# Shaping a nanobody against the helices of YlbF

A phenylalanine stands out on the helical surface of YlbF, a cell fate regulator from Lachnospiraceae, offering its aromatic ring right beside a charged glutamate. The starting binder, a 113-residue nanobody (VHH), meets this ring with its CDR1 and CDR3 loops, while CDR2 and part of the framework cover more of the site. All structures and outcomes here are computational predictions, and none has been tested by experiment.

Target sequence: MPGVIEKTEELIDVIKQSKEYKSYNELRSFIAHESEIKDRIDHFRHDLFVLQNTAGDHREDFEKLHQEYRDILDDTQVMEYFSAEAALIHMFRDIYDRLGSAVELDLSFLGEVKELNL

Starting nanobody: EVQLVESGGGVVQPGGSLRLSCVASRIDIRYLWIAWYRQTPGNQRDWLATINSAGNTNYADSVKGRFTVSRDNAKNTVYLQMNSLRPEDTALYYCRDLIIGYWGQGTLVTVSS

Predicted starting complex, target first:
């Protein structure tokens, strides 16, 4: 019978045939050819990451970030791209969660860890 | 902490309508993109619709023409209006913020006679 690695490669192939993967790849490819928009998206993601990893109440800073990047945040194609990305990430998360549940690892050393929204 | 809370789920007959609400707390929804998802047992969560901060919308083909997403910033709320409901629309419905990444807890919609 096929081993774990062979089955993993089969899963990867199925993922690459999914509508989520194909939609994301198509939109990513389109955005990559729009170098100005791509650059703005990359800067936005970097600045958002920095803000989210800085301590404190960031409400005013988030408002400033939103204003700075309104050009991409109001753009319909960027919205479609982020939506496709989120769908693909959610598919990966679901796979990861199912694997974690199936193997029954003893994670009691983590205590009562609040579930993270990703 | 920031929370998104869905409501408005319930039992409805085929062809009926429901309006779901996604209410945000401790964050101004003006600065969020809200997406609706649904999930049936044994399946991944399927994306349905997104509304960005400017009010632009995008829909999955499976719901286009039947579902409408809207926002009411004064109430800090995004709505999903579901019309012409079918048994295959039976699912747990979630809202999610696509910018920061918060999820709601879900609201159940059951379409059956």
């Amino acid at each position: 019978m096929p081993g774990v690695i062979e089955k993993t490669e089969e899963l990867i192939d199925v993922i690459k045939q999914s509508k989520e993967y194909k939609s994301y790849n198509e939109l990513r490819s389109f955005i990559a050819h729009e170098s100005e928009i791509k650059d703005r998206i990359d800067h936005f993601r970097h600045d958002l990451f920095v803000l989210q990893n800085t301590a404190g109440d960031h409400r005013e800073d988030f408002e400033k970030l939103h204003q700075e990047y309104r050009d991409i945040l109001d753009d319909t194609q960027v919205m479609e791209y982020f939506s496709a990305e989120a769908a693909l990430i959610h598919m990966f998360r679901d796979i990861y969660d199912r694997l974690g549940s199936a193997v029954e690892l003893d994670l009691s050393f983590l205590g009562e860890v609040k579930e993270l929204n990703l | 902490e920031v929370q998104l809370v869905e409501s408005g789920g319930g039992v409805v007959q085929p062809g009926g309508s429901l309006r779901l609400s996604c209410v945000a707390s401790r964050i101004d929804i003006r600065y969020l993109w809200i997406a609706w998802y649904r999930q049936t047992p044994g399946n991944q969560r399927d994306w349905l619709a997104t509304i960005n901060s400017a009010g632009n919308t995008n829909y999955a083909d499976s719901v286009k023409g039947r579902f409408t997403v809207s926002r009411d910033n004064a109430k800090n709320t995004v709505y999903l209006q579901m019309n012409s409901l079918r048994p295959e629309d039976t699912a747990l419905y979630y809202c999610r913020d696509l910018i920061i990444g918060y999820w709601g807890q879900g609201t159940l919609v059951t379409v059956s006679s």

Residues are numbered sequentially along each chain, not by an antibody scheme. Each mutant is made from and compared with the incumbent, the best design so far.

## 1. W33S/I99M

What happens when serine replaces the binder's W33 in CDR1 and methionine replaces I99 in CDR3?

Predicted affinity is lower, and the starting design stays. W33 lay against target L73, V78, M79 and F82 and hydrogen-bonded to the backbone of L73, while I99 touched target F62. The mutant cannot be placed reliably, so its contacts are unknown. A small polar serine may suit that hydrophobic patch poorly, but the flexible methionine could also be responsible.

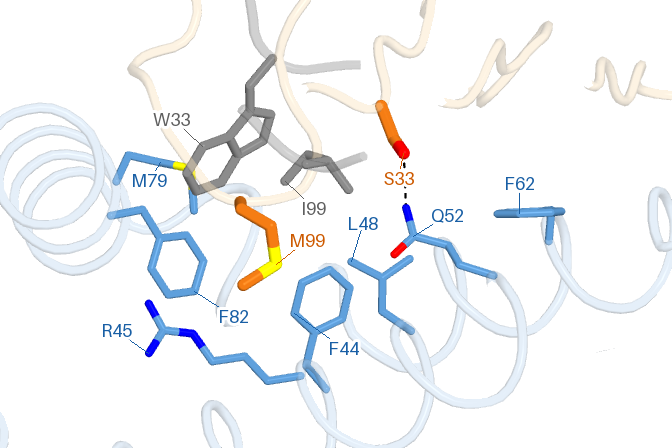
W33S/I99M near target F44, F62, M79 and F82, with old side chains in gray, new ones in orange and target residues in blue. Each close-up shows one of several predicted models, with close polar atoms joined by dashes; the text goes by what most predictions agree on, which may be fewer bonds.

## 2. S53T

How does the binder respond to threonine in place of S53 in CDR2?

The modelled interaction gets weaker, and the change is dropped. S53 rested against target H66 and formed a hydrogen bond with it; the mutant's binding position is uncertain. Threonine keeps the hydroxyl, so its extra methyl group may crowd the site or turn that hydroxyl away.

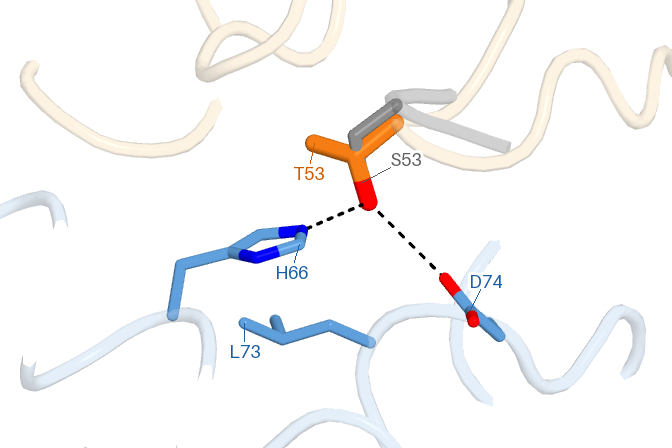
S53T beside target H66, L73 and D74.

## 3. S53A/G101V

What if the same serine becomes alanine, while G101 in CDR3 becomes valine?

This pair lowers predicted affinity and is not kept. Alanine cannot make the serine's hydrogen bond to target H66, and valine restricts a backbone position where glycine only grazed target N117. No dependable complex emerges, and either change could account for the loss.

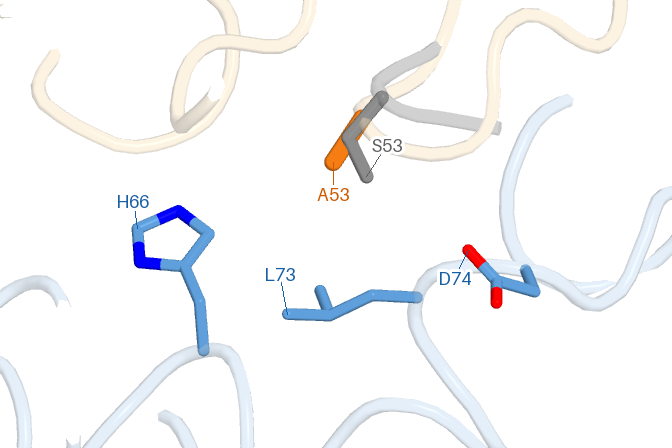
S53A with target H66, L73 and D74.

## 4. N52Y

What does tyrosine do in place of the binder's N52 in CDR2?

It weakens the modelled interaction, so asparagine stays. N52 hydrogen-bonded to the backbone of target L73 and leaned on target M79. Where the tyrosine would sit is unclear, but a compact amide plausibly reaches that backbone in a way a long aromatic side chain cannot.

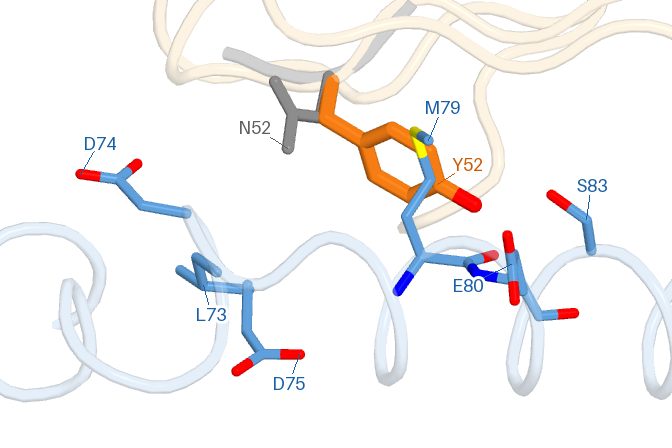
N52Y laid onto the earlier design's pose, near target L73, D74 and M79.

## 5. Y31T/N52D

How does the design fare with threonine at CDR1 position 31 and aspartate at CDR2 position 52?

Predicted affinity is far lower, and both changes are discarded. Binder Y31 covered target F62, E63 and H66, a span that threonine is probably too short to match. Aspartate resembles N52 in shape, but it cannot donate a hydrogen bond to the target's L73 backbone and would bring negative charge near target D74. With no trustworthy placement for the mutant, both explanations remain inferences.

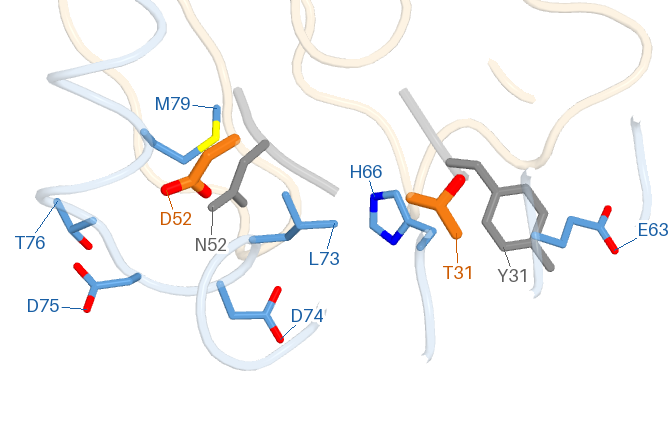
Y31T/N52D among target E63, H66, L73, D74 and M79.

## 6. T50S/Y102L

What follows from trimming T50 in CDR2 to serine and turning Y102 in CDR3 into leucine?

The result is a weaker modelled interaction, and the incumbent stands. T50 both touched target M79 and hydrogen-bonded to target S83, whereas Y102 had no consistent partner on the target. The mutant's arrangement is unresolved. Losing threonine's methyl may loosen the fit against M79, although replacing Y102 could also disturb CDR3 indirectly.

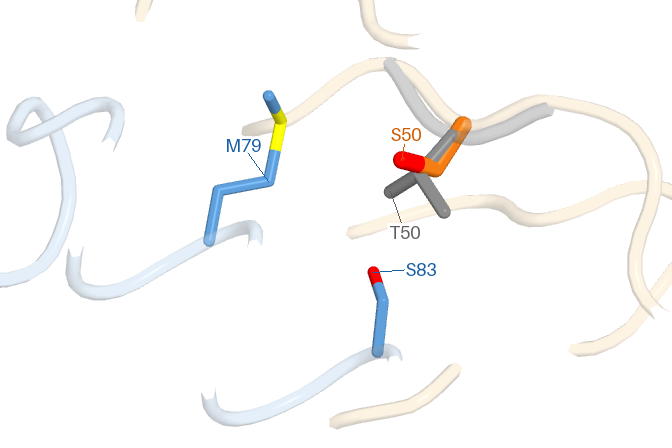
T50S laid onto the earlier design's pose, with target M79 and S83.

## 7. A54N

What is the effect of asparagine in place of the binder's A54 in CDR2?

Predicted affinity falls, so alanine is retained. Its methyl group sat against target D74, and the mutant finds no convincing position on the target. A larger, polar side chain may fit this close approach less well.

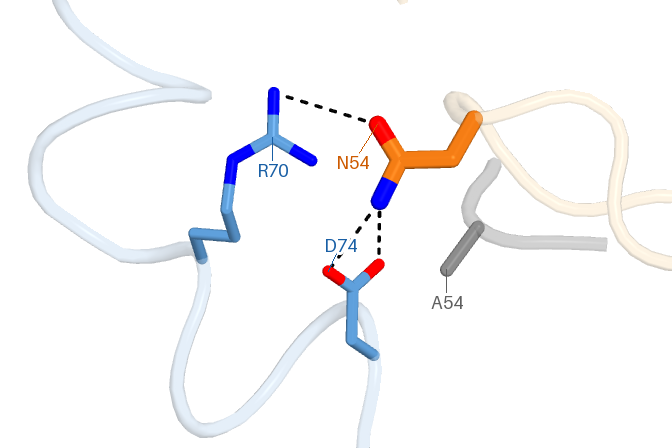
A54N near target R70 and D74.

## 8. I100L/G101D

What happens when the CDR3 neighbors I100 and G101 become leucine and aspartate?

The modelled interaction gets stronger, and this mutant becomes the incumbent. L100 keeps the contact that isoleucine had with target F62. Where glycine merely brushed target N117, D101 forms a salt bridge with target R93. Elsewhere, binder D28 is no longer close to the like charge of target E63. Better charge pairing or leucine's different branching could explain the gain, and this mutant cannot separate them.

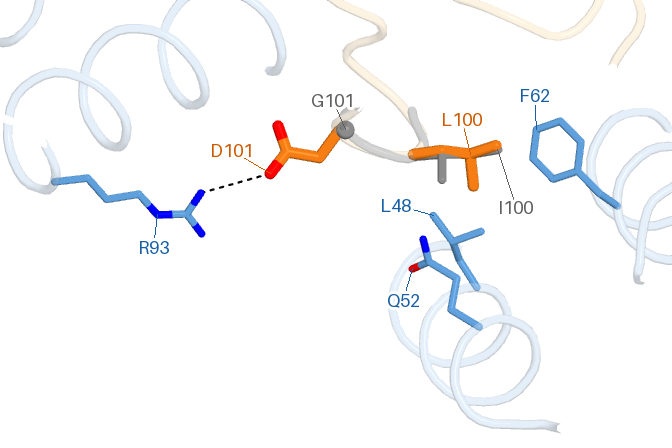
I100L/G101D with target L48, Q52, F62 and R93.

## 9. T50V/L100Y

How do valine at CDR2 position 50 and tyrosine at CDR3 position 100 perform together?

They give a much lower predicted affinity, and neither is carried forward. Valine has the shape of T50 but lacks the hydroxyl that bonded to target S83. Tyrosine puts a larger, partly polar ring where L100 met target F62. A lost hydrogen bond and crowding are both plausible, but the complex is too uncertain to show either.

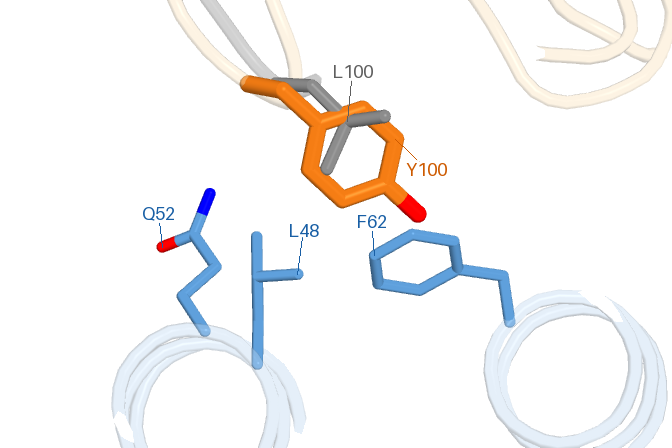
L100Y beside target L48, Q52 and F62.

## 10. R26W/I99L

What comes of replacing R26 in CDR1 with tryptophan and I99 in CDR3 with leucine?

Predicted affinity is higher, making this the new incumbent. R26 only skimmed target R59, another positive residue. W26 instead hydrogen-bonds to target D57 and lies against H58 and R59. Binder L99 keeps isoleucine's contacts with target F62 and F82 and also reaches F44.

Elsewhere, binder I27 now meets target R59 and E63, and binder N58 meets target M79. The hydrogen bonds from binder W33 to the target's L73 backbone and from binder N56 to target T76 disappear. Both changes seem chemically apt, with a neutral ring beside arginine and a leucine among phenylalanines, but their shares of the gain are unknown.

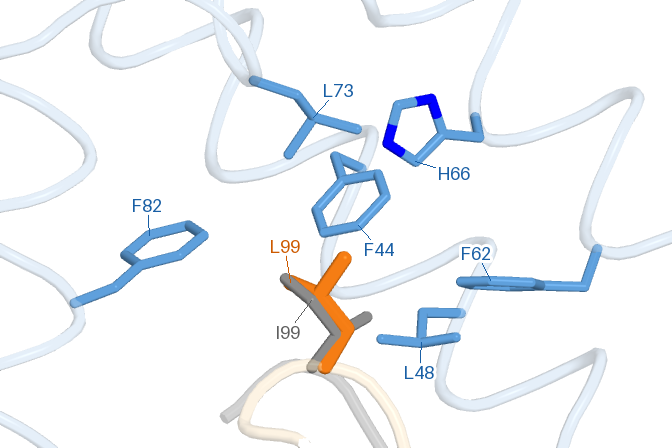
I99L among target F44, F62, L73 and F82.

## 11. Y31S/W33D

What if the CDR1 aromatics Y31 and W33 become serine and aspartate?

The modelled interaction gets far weaker, and the incumbent is unchanged. Y31 lay against target E63 and H66 and hydrogen-bonded to Q67, while W33 covered target L73, V78, M79 and F82. Neither replacement holds a lasting contact. Binder N58 also loses target M79, binder L100 loses target Q52, and the backbone of binder G42 loses a hydrogen bond to target R98. Removing the tyrosine ring, placing a charge by a hydrophobic patch, or both may unsettle the wider interface.

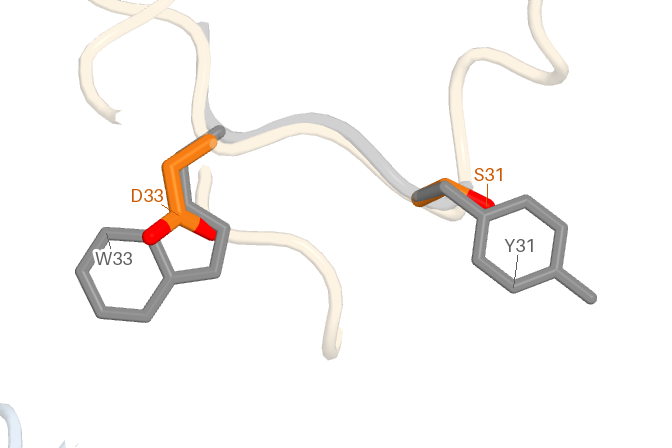
Y31S/W33D, with the old binder laid onto the new pose.

## 12. A54G

What does removing the methyl group of A54 in CDR2 do?

Predicted affinity drops sharply, and alanine stays. Glycine does not maintain the contact with target D74, and nearby binder N56 loses its hydrogen bond to that residue's backbone. Farther away, target R93 loses its salt bridge with binder D101, though also its unfavorable proximity to binder R96. Such distant effects suggest that a more flexible CDR2 lets the binder shift. Together with A54N, this points to a need for a small side chain.

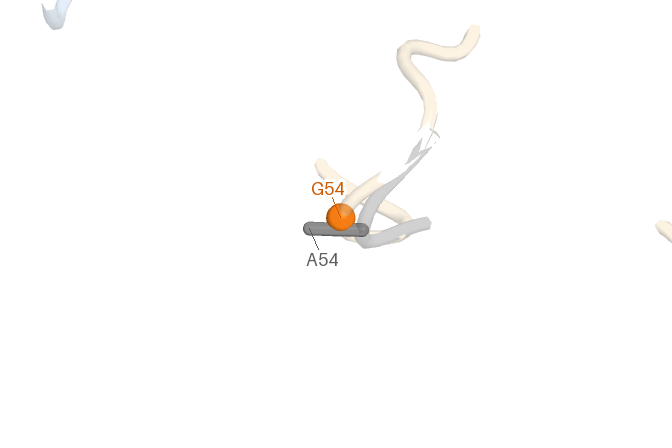
A54G, with the old binder laid onto the new pose.

## 13. L100G

How does glycine fare in place of L100 in CDR3?

Predicted affinity is about the same, so the incumbent keeps its leucine. L100 touched target Q52 and F62 and bonded to Q52 through its backbone, whereas glycine hardly reaches Q52. Binder L99 also loses target F62, but binder S53 settles against target H66 and binder L98 against target A86. These gains may offset the losses, or the leucine may have contributed little.

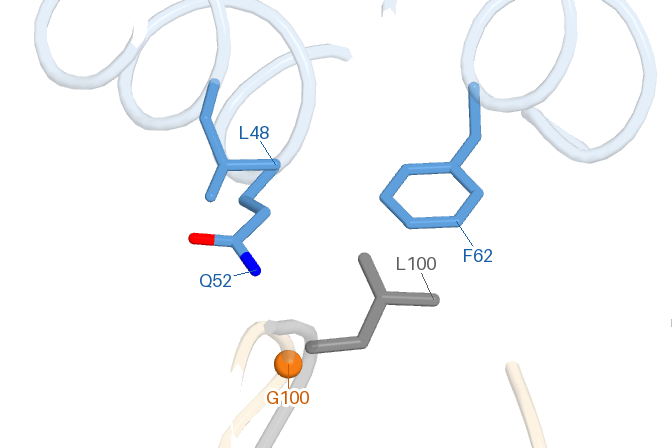
L100G near target L48, Q52 and F62.

## 14. D101G

What happens when D101 in CDR3 returns to glycine?

The modelled interaction is essentially unchanged, and the incumbent retains D101. The salt bridge with target R93 vanishes, and glycine makes no regular contact in its place. That bridge therefore seems to add little in this design, perhaps because pairing charges barely repays the cost of taking water from them. It would be unsafe to credit it with the gain in mutant 8.

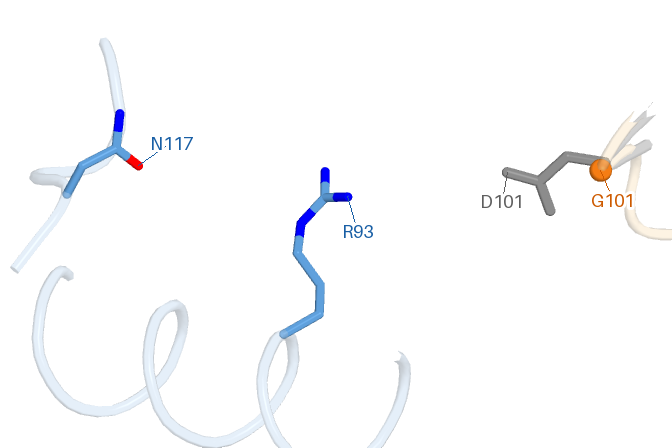
D101G with target R93 and N117.

## 15. W26R/S53Y

What results from restoring arginine at CDR1 position 26 while putting tyrosine at CDR2 position 53?

A much weaker modelled interaction results, and the mutant is set aside. W26 engaged target D57, H58 and R59, and S53 hydrogen-bonded to target H66; their replacements cannot be located with confidence. Arginine may repel target R59, though earlier incumbents tolerated it. Tyrosine may be too bulky for a position where even threonine was unfavorable.

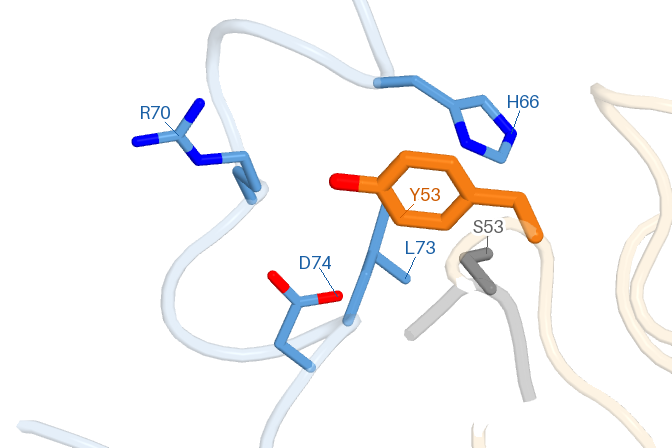
S53Y near target H66, R70, L73 and D74.

## 16. L98Y/L99I

How does the binder respond when the CDR3 leucines L98 and L99 become tyrosine and isoleucine?

Its predicted affinity is far lower, so both leucines remain. L98 touched target S83, whereas Y98 lies against target F82 and A86 and hydrogen-bonds to the F82 backbone. I99 keeps target F62 but trades F44 and F82 for L48. Meanwhile, binder T50 loses its hydrogen bond to target S83, and binder Q44 and N58 lose touch with target M91 and M79, respectively. The tyrosine may win its contacts by displacing its neighbors, and isoleucine may fit the aromatic cluster less well.

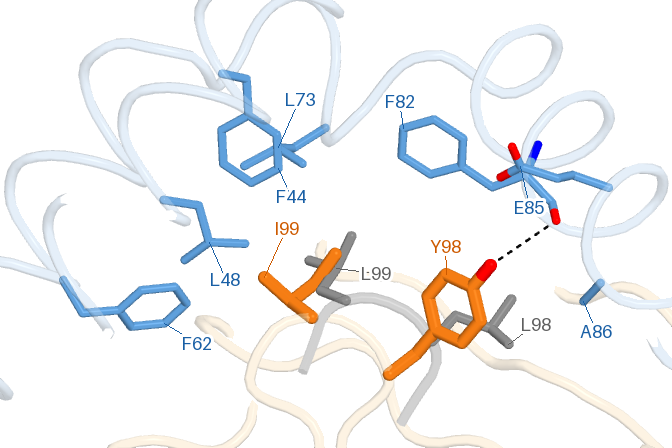
L98Y/L99I among target F44, L48, F62, F82 and A86.

## 17. W33V

What does valine do in place of W33 in CDR1?

It strengthens the modelled interaction, and the change is kept. Tryptophan touched target L73, V78, M79 and F82, yet valine has no persistent target contact, so its own contacts do not explain the gain. New hydrogen bonds appear elsewhere: binder N52 to the backbone of target D74, binder N56 to target T76, and binder R96 to the backbone of target A86. A smaller side chain may let these residues settle closer, without bringing serine's polarity or aspartate's charge to the hydrophobic patch.

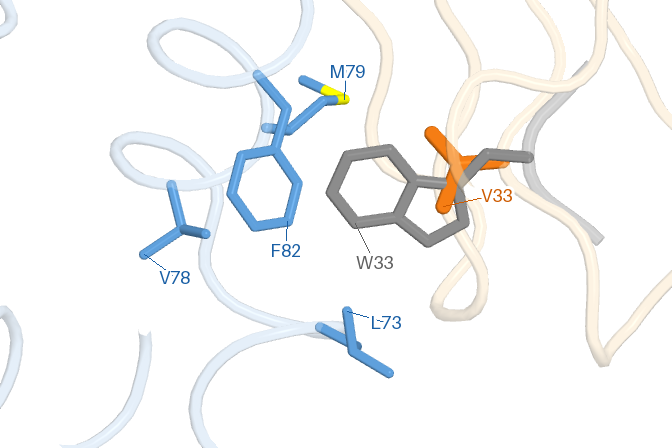
W33V near target L73, V78, M79 and F82.

## What the target asks of a binder

The best design overall is mutant 17, which carries R26W/W33V/I99L/I100L/G101D. Its predicted affinity is far higher than that of the starting nanobody, and its interface is modelled with confidence.

Final sequence: EVQLVESGGGVVQPGGSLRLSCVASWIDIRYLVIAWYRQTPGNQRDWLATINSAGNTNYADSVKGRFTVSRDNAKNTVYLQMNSLRPEDTALYYCRDLLLDYWGQGTLVTVSS

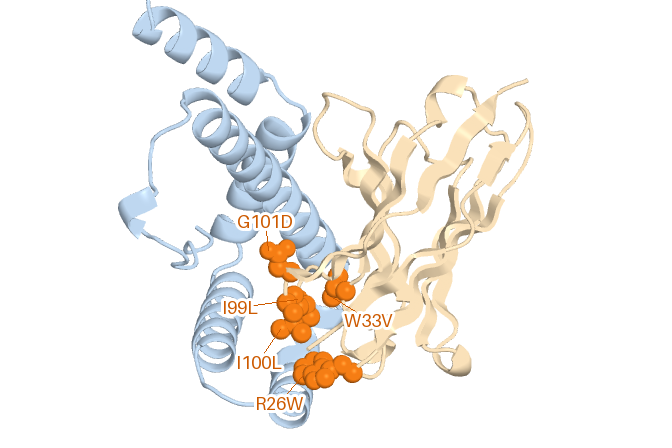
The whole final complex, with the target in pale blue, the binder in pale orange and the side chains that differ from the start as orange spheres.

The predictions favor a compact CDR2 with well-placed hydrogen bonds: T50 at target M79 and S83, N52 at the target's L73 and D74 backbone, S53 at target H66, and A54 against target D74. Every mutant that alters these positions has lower predicted affinity, with single changes supplying the evidence at 52, 53 and 54.

Around target F62, they favor hydrophobic and aromatic side chains. Binder L99 fits among target F44, F62, L73 and F82, with binder L98 next to target S83. Binder W26 and Y31 combine broad rings with hydrogen bonds to target D57 and Q67, respectively. Support for these four positions comes only from paired changes. The binder's framework residues R45, W47 and W103 add contacts around target S83 and H90, but remain untested.

At binder position 33, the modest, nonpolar valine is preferred to tryptophan despite making less contact. L100 and D101 can each become glycine with little predicted effect. The predictions argue against adding bulk at 52 to 54 or placing glycine at 54, and more tentatively against acidic residues at 33 or 52, small polar ones at 31 or 33, and tyrosine at 98 or 100.